# Stepwise changes to a nanobody against a DUF302 protein

The target was a DUF302 domain-containing protein from Bacillota.

Target sequence: MAELDYTVATDKPVDEAIQALQSALAERKFSALWHLHVNEKLREKGFHLEPDFHIFEVCNPAKAKQALETDQKVGYLLPCKIVVYSDRNDGNRTKIGLLRPQTLIGLLDDERFRDLANEVEQELRAVVDAAAR

Starting nanobody, numbered sequentially: QVQLVETGGGLVQPGGSLRLSCAASGFLIFIFLMGWARQVPGKGLEWVSYIFDNGNAGYQDSVKGRFTISRDNAKSTVYLQMNSLKPEDTAVYYCATISFDLDEGKLSLSWGQGTQVTVSS

Modelled complex:
């Protein structure tokens, strides 16, 4: 299987990386549909997690509309996840990771949406790179 | 590591129904996607259906309208309701997940051991 993620490291602490991520998303017309602070969620269930961990679902509304107008169910296949966390297996360095849209669309083997997935991945890699700078 | 346990396979006549279940378990994991792929005799592995944590689902064209995927996030369980079964649906069905190990910071694809579905007169 192709690599599931695109992940880069940054010298920014997690909170600064999140702010940079949100700015980079907005510049490319992506929005965070939801945000999960995993540590807080697990604490509600009685678990404790260190280090800090965040999951975002992001969307470009214009591209989502385009996908839905082509095939309504395929539009639901492009919710993109970005994670921001401190990696204790790498000196608590902040990591920003993208679950690759190309890998997700590959599960469908659907030529109709290959170009859109490639476009979205190109954009989101740029977002992750900008956030990590 | 994610462990996957499938149930619900079996022998059924054409036009019949089966419901597959797959329970996922693991320590400190977040499951982004759960789904089903199948190994049809003489063919490679092909996806059938999948569902994201937010409920968004996809289907292979050949099963649209006949199969319905659903997910219970509280139980970390995915279901595949298979109606109007055809002999062409005969396959080993594998549960699959894309999950993030929150402790290791690792994204991975995991597979179950498979359950046989046989559609035969």
């Amino acid at each position: 299987m192709a690599e599931l993620d695109y992940t880069v490291a940054t010298d920014k602490p997690v909170d600064e990386a999140i702010q940079a991520l949100q700015s980079a998303l907005a510049e490319r017309k992506f929005s965070a549909l939801w945000h999960l602070h995993v540590n807080e969620k697990l604490r509600e269930k009685g678990f404790h997690l260190e280090p800090d961990f965040h999951i975002f679902e992001v969307c470009n509304p214009a591209k989502a509309k385009q996908a839905l107008e082509t095939d309504q169910k395929v539009g639901y296949l492009l919710p993109c996840k970005i994670v921001v966390y401190s990696d204790r297996n790498d000196g608590n360095r902040t990591k920003i990771g993208l679950l690759r849209p190309q890998t997700l669309i590959g599960l469908l083997d659907d030529e109709r949406f290959r170009d859109l997935a490639n476009e979205v991945e190109q954009e989101l890699r740029a977002v992750v790179d900008a956030a990590a700078r | 590591q994610v462990q996957l346990v499938e149930t619900g396979g079996g022998l059924v006549q054409p036009g019949g129904s089966l419901r597959l279940s797959c329970a996922a378990s693991g320590f400190l994991i977040f499951i982004f996607l759960m789904g089903w792929a199948r190994q049809v005799p003489g063919k490679g592995l092909e996806w059938v259906s999948y569902i994201f944590d937010n409920g968004n689902a996809g289907y292979q064209d050949s099963v649209k309208g006949r199969f319905t995927i659903s997910r219970d996030n509280a139980k970390s369980t995915v279901y595949l309701q298979m109606n109007s079964l055809k002999p062409e649906d005969t396959a080993v069905y594998y549960c699959a997940t894309i999950s993030f190990d929150l402790d290791e910071g690792k994204l991975s694809l995991s597979w179950g051991q498979g359950t046989q579905v046989t559609v035969s007169s």

All structures and binding outcomes here were predicted, and none was measured experimentally.

## Step 1: glutamate in place of Phe30

The starting design served as the first template. Its Phe30, in CDR1, lay against target Trp34, Leu36 and Ile55. With glutamate there, computed binding went down. No reliable pose emerged, probably because a carboxylate suits this hydrophobic patch poorly.

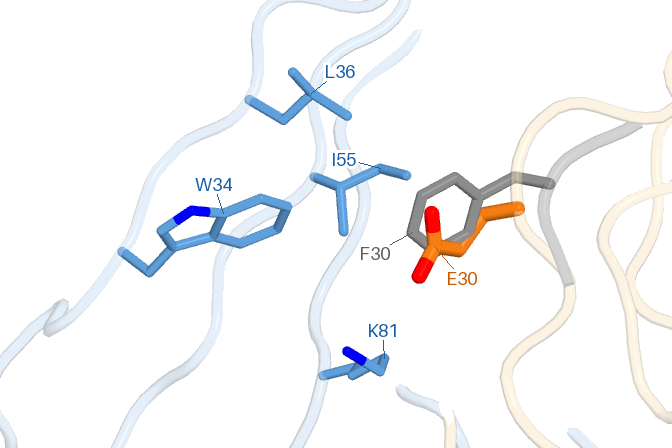
Glutamate in place of Phe30 near target Trp34, Leu36 and Ile55, with the old side chain gray, the new one orange and target residues blue. In every panel, a dashed line is a polar contact in that particular model; a bond that most other predictions lack is treated as absent in the text.

## Step 2: leucine in place of Phe32

Phe32, also in CDR1, touched target Lys81 and Leu99. Computed binding went down with leucine, and the pose became uncertain. The smaller side chain may have covered this surface less fully.

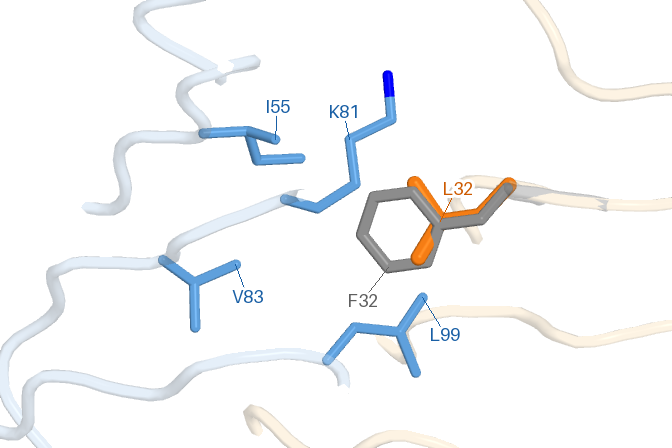
Leucine in place of Phe32, overlaid on the template's pose, near target Lys81 and Leu99.

## Step 3: threonine in place of Tyr50

Tyr50 in CDR2 rested on target Leu108. Threonine sent computed binding down. The complex could not be modelled confidently, perhaps because threonine was too short to reach that leucine.

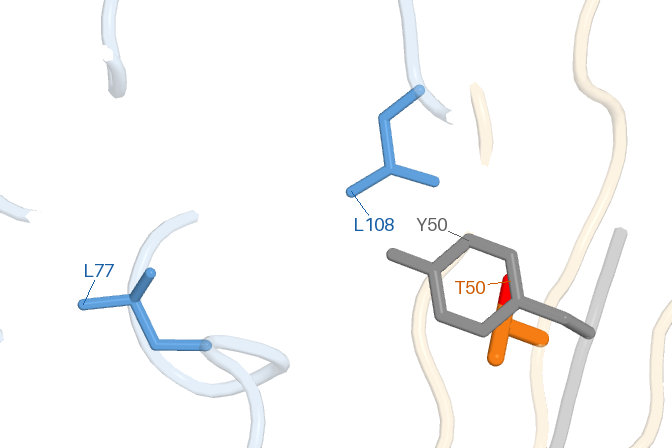
Threonine in place of Tyr50 near target Leu77 and Leu108.

## Step 4: tyrosine in place of Phe100

In CDR3, Phe100 contacted target Phe53, Val83 and Tyr85. Computed binding went down with tyrosine. The pose was unreliable, and the added hydroxyl may have crowded a largely nonpolar site.

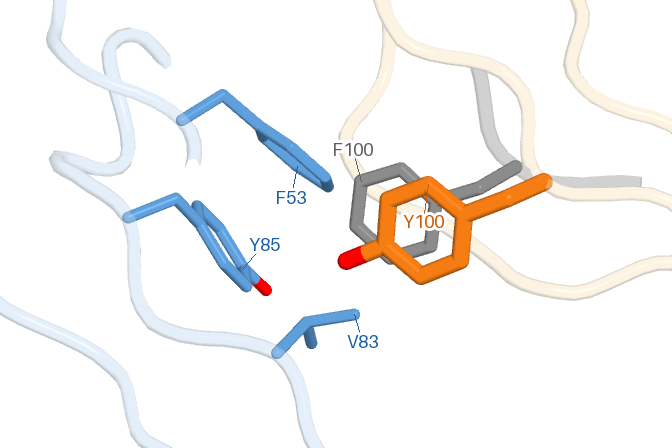
Tyrosine in place of Phe100 near target Phe53, Val83 and Tyr85.

## Step 5: isoleucine in place of Gly58

Gly58 in CDR2 had no consistent contact with the target. With isoleucine, computed binding went down, and no dependable pose was found. Contacts did not explain this, though a branched side chain might strain the backbone.

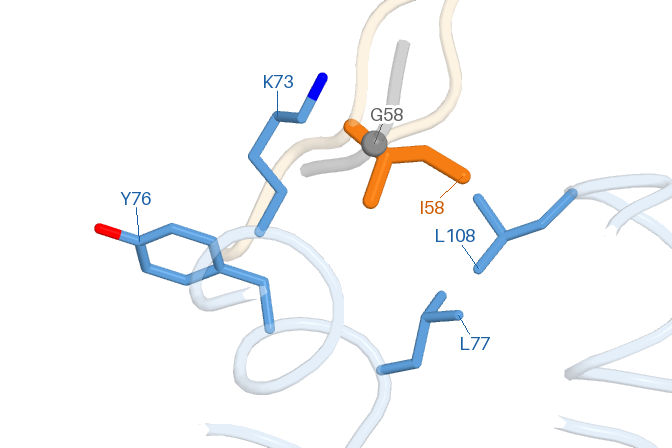
Isoleucine in place of Gly58 near target Tyr76, Leu77 and Leu108.

## Step 6: methionine in place of Leu33

Leu33 in CDR1 made no lasting target contact. Methionine left computed binding about level, and the template was retained. Met33 only grazed target Leu108, apparently too lightly to matter.

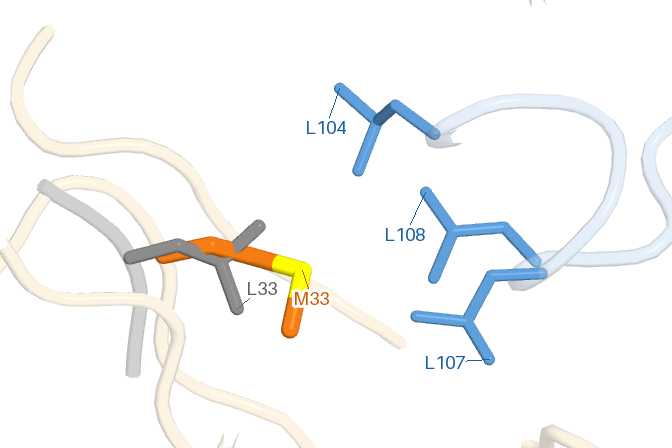
Methionine in place of Leu33 near target Leu104, Leu107 and Leu108.

## Step 7: threonine in place of Gly105

The backbone of Gly105 in CDR3 hydrogen-bonded to target Tyr85. Computed binding went up sharply with threonine, and this variant became the template. Thr105 hydrogen-bonded to target Asp87 and Asn89. Binder Asp103 gained a backbone bond to Asn89, while binder Asn54 lost its bond to target Glu57. A small hydroxyl side chain probably helped fasten CDR3 to this polar edge.

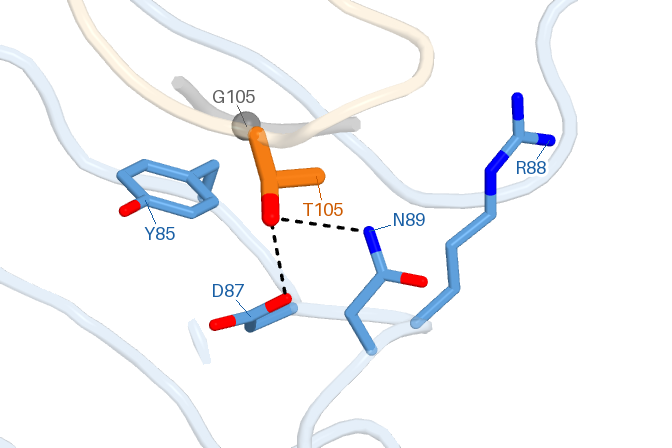
Threonine in place of Gly105 near target Tyr85, Asp87 and Asn89.

## Step 8: serine in place of Phe32, tryptophan in place of Leu33

In this template, Phe32 touched target Ile55, Lys81 and Leu99, and Leu33 touched target Leu108. Computed binding went down steeply, leaving no trustworthy pose. Losing the ring, as in step 2, or adding bulk beside it could have been responsible.

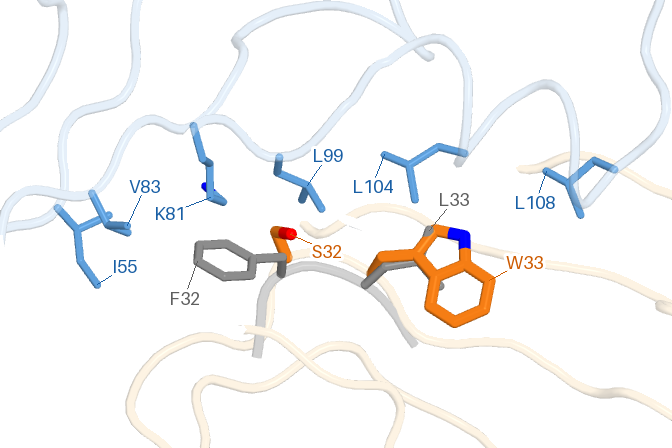
Serine in place of Phe32 and tryptophan in place of Leu33 near target Lys81, Leu99 and Leu108.

## Step 9: leucine in place of Ile98, glutamate in place of Asp103

Within CDR3, Ile98 touched target Leu99, and the Asp103 backbone bonded to target Asn89. The pair sent computed binding down. Leu98 additionally reached target Leu4, and Glu103 added a salt bridge to target Arg88. However, binder Phe32 lost target Ile55, and binder Leu107 lost target Asp5. Those losses may have outweighed the gains, but neither change was tested alone.

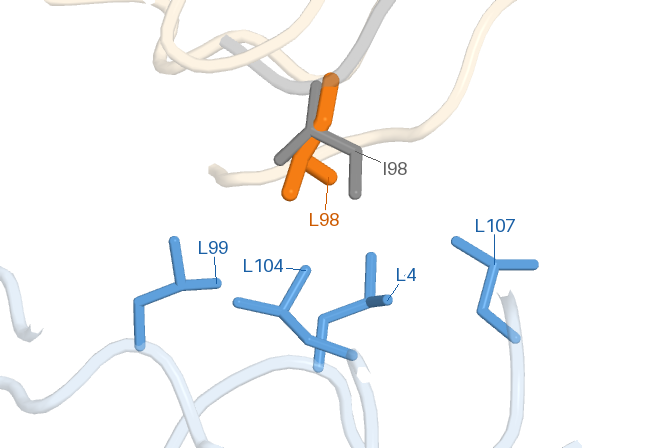
Leucine in place of Ile98 near target Leu4 and Leu99.

## Step 10: serine in place of Asp103, glycine in place of Thr105

Asp103 bonded to target Asn89 through its backbone, and Thr105 bonded to target Asp87 and Asn89. Computed binding went far down. Ser103 held no persistent contact, and Gly105 returned to bonding with target Tyr85. Undoing step 7 probably contributed, although serine's share was unresolved.

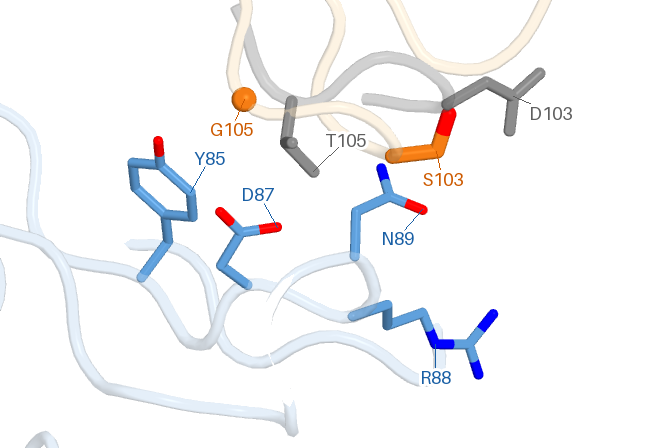
Serine in place of Asp103 and glycine in place of Thr105 near target Tyr85, Asp87 and Asn89.

## Step 11: methionine in place of Phe100

Phe100 now lay against target Phe53 and Tyr85. With methionine, computed binding went down. Met100 kept both partners, and a backbone bond to target Asn89 shifted from binder Asp103 to Glu104. The contacts gave no clear cause, though a flexible chain may fit aromatic neighbours less snugly.

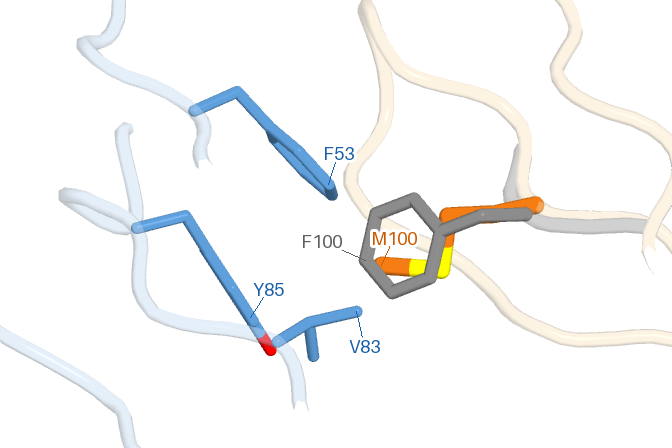
Methionine in place of Phe100 near target Phe53 and Tyr85.

## Step 12: methionine in place of Leu107

The binder's Leu107, in CDR3, touched target Asp5 and Leu99. Computed binding went up with methionine, which was carried forward. Met107 kept those contacts and also reached target Leu4 and Val83, while binder Thr105 settled against target Asp87. The longer, unbranched chain probably filled this mostly hydrophobic site better.

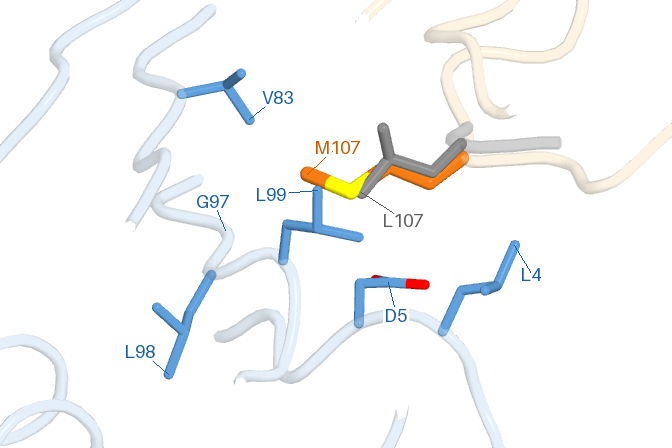
Methionine in place of binder Leu107 near target Leu4, Asp5, Val83 and Leu99.

## Step 13: isoleucine in place of Leu102

Leu102 in CDR3 contacted target Phe53. Computed binding held roughly steady with isoleucine, so the template was unchanged. Ile102 touched target Leu49 instead, apparently an even exchange of hydrophobic partners.

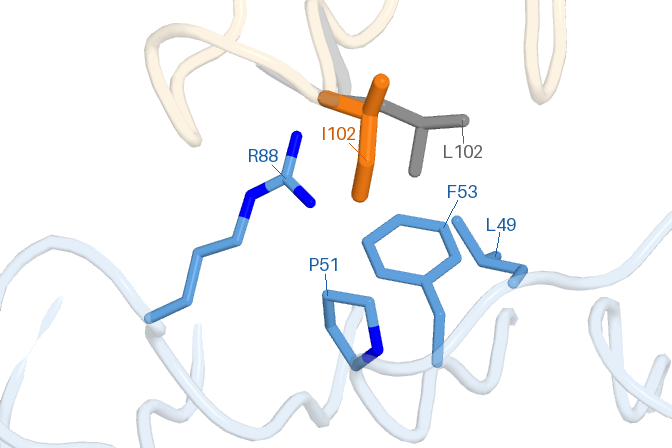
Isoleucine in place of Leu102 near target Leu49 and Phe53.

## Step 14: histidine in place of Phe30, glutamine in place of Leu102

Phe30 covered target Trp34, Leu36 and Ile55, and Leu102 met target Phe53. Computed binding went down markedly, and the pose could not be placed with confidence. Both changes brought polar groups to hydrophobic surfaces, so either could have been costly.

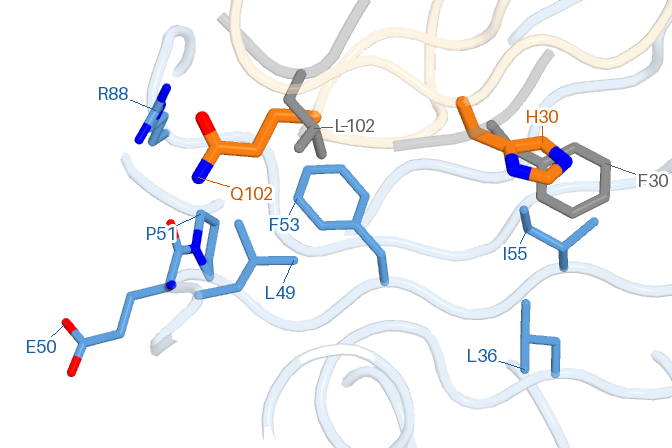
Histidine in place of Phe30 and glutamine in place of Leu102, overlaid on the template's pose, near target Leu36, Phe53 and Ile55.

## Step 15: methionine in place of Phe100, tryptophan in place of Asp103

Phe100 touched target Phe53 and Tyr85. Asp103 formed a salt bridge with target Arg88 and a backbone bond to target Asn89. Computed binding went up, and both changes entered the template. Met100 kept the same partners, while Trp103 lay against Arg88 and bonded to Arg88 and Asn89 through its backbone. Binder Ile98, Leu102 and Leu109 gained contacts with target Leu4, Val38 and Leu107, respectively. Methionine alone had lowered computed binding in an earlier template, which pointed to tryptophan, possibly through a cation–π interaction with the arginine. Tryptophan was never tested alone, however.

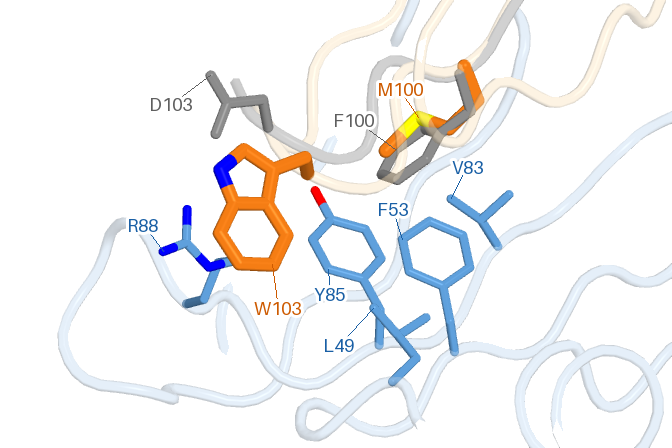
Methionine in place of Phe100 and tryptophan in place of Asp103 near target Phe53, Tyr85 and Arg88.

## Step 16: aspartate in place of Phe30

Phe30 still rested on target Trp34, Leu36 and Ile55. Aspartate drove computed binding far down. Asp30 formed a salt bridge with target Lys81 but left the hydrophobic patch, and binder Ile98 lost target Leu4 and Leu99. The charge pair apparently could not compensate for the lost packing.

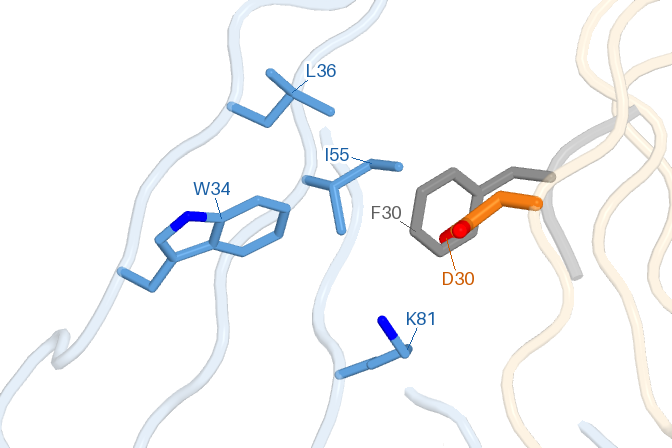
Aspartate in place of Phe30 near target Trp34, Leu36, Ile55 and Lys81.

## Final design and the target's preferences

The best design came from step 15 and carried Met100, Trp103, Thr105 and Met107. Its computed binding was far above that of the starting design, and its interface was predicted with confidence.

Final sequence: QVQLVETGGGLVQPGGSLRLSCAASGFLIFIFLMGWARQVPGKGLEWVSYIFDNGNAGYQDSVKGRFTISRDNAKSTVYLQMNSLKPEDTAVYYCATISMDLWETKMSLSWGQGTQVTVSS

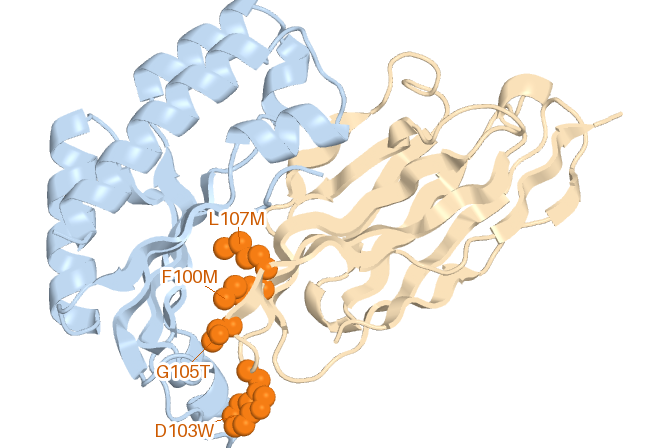
The final complex, with the target pale blue, the binder pale orange and side chains differing from the start as orange spheres.

The predictions favored aromatic residues at binder positions 30, 32 and 50: phenylalanine on target Trp34, Leu36 and Ile55, phenylalanine on target Lys81 and Leu99, and tyrosine on target Leu108. Binder Trp47 and Phe52 added hydrophobic packing, and binder Asp53 paired with target Lys81, but these were never varied.

In CDR3, the predictions favored threonine at 105 for hydrogen bonds to target Asp87 and Asn89, and methionine at 107 to reach target Val83 and Leu99. Position 102 accepted leucine or isoleucine. Position 100 suited a nonpolar side chain against target Phe53 and Tyr85, with methionine favored only alongside Trp103, which lay on target Arg88.

The predictions argued against acidic residues at binder position 30, smaller side chains at 32 and 50, tyrosine at 100 and isoleucine at 58. Neither variant that introduced a new salt bridge at a changed residue improved computed binding.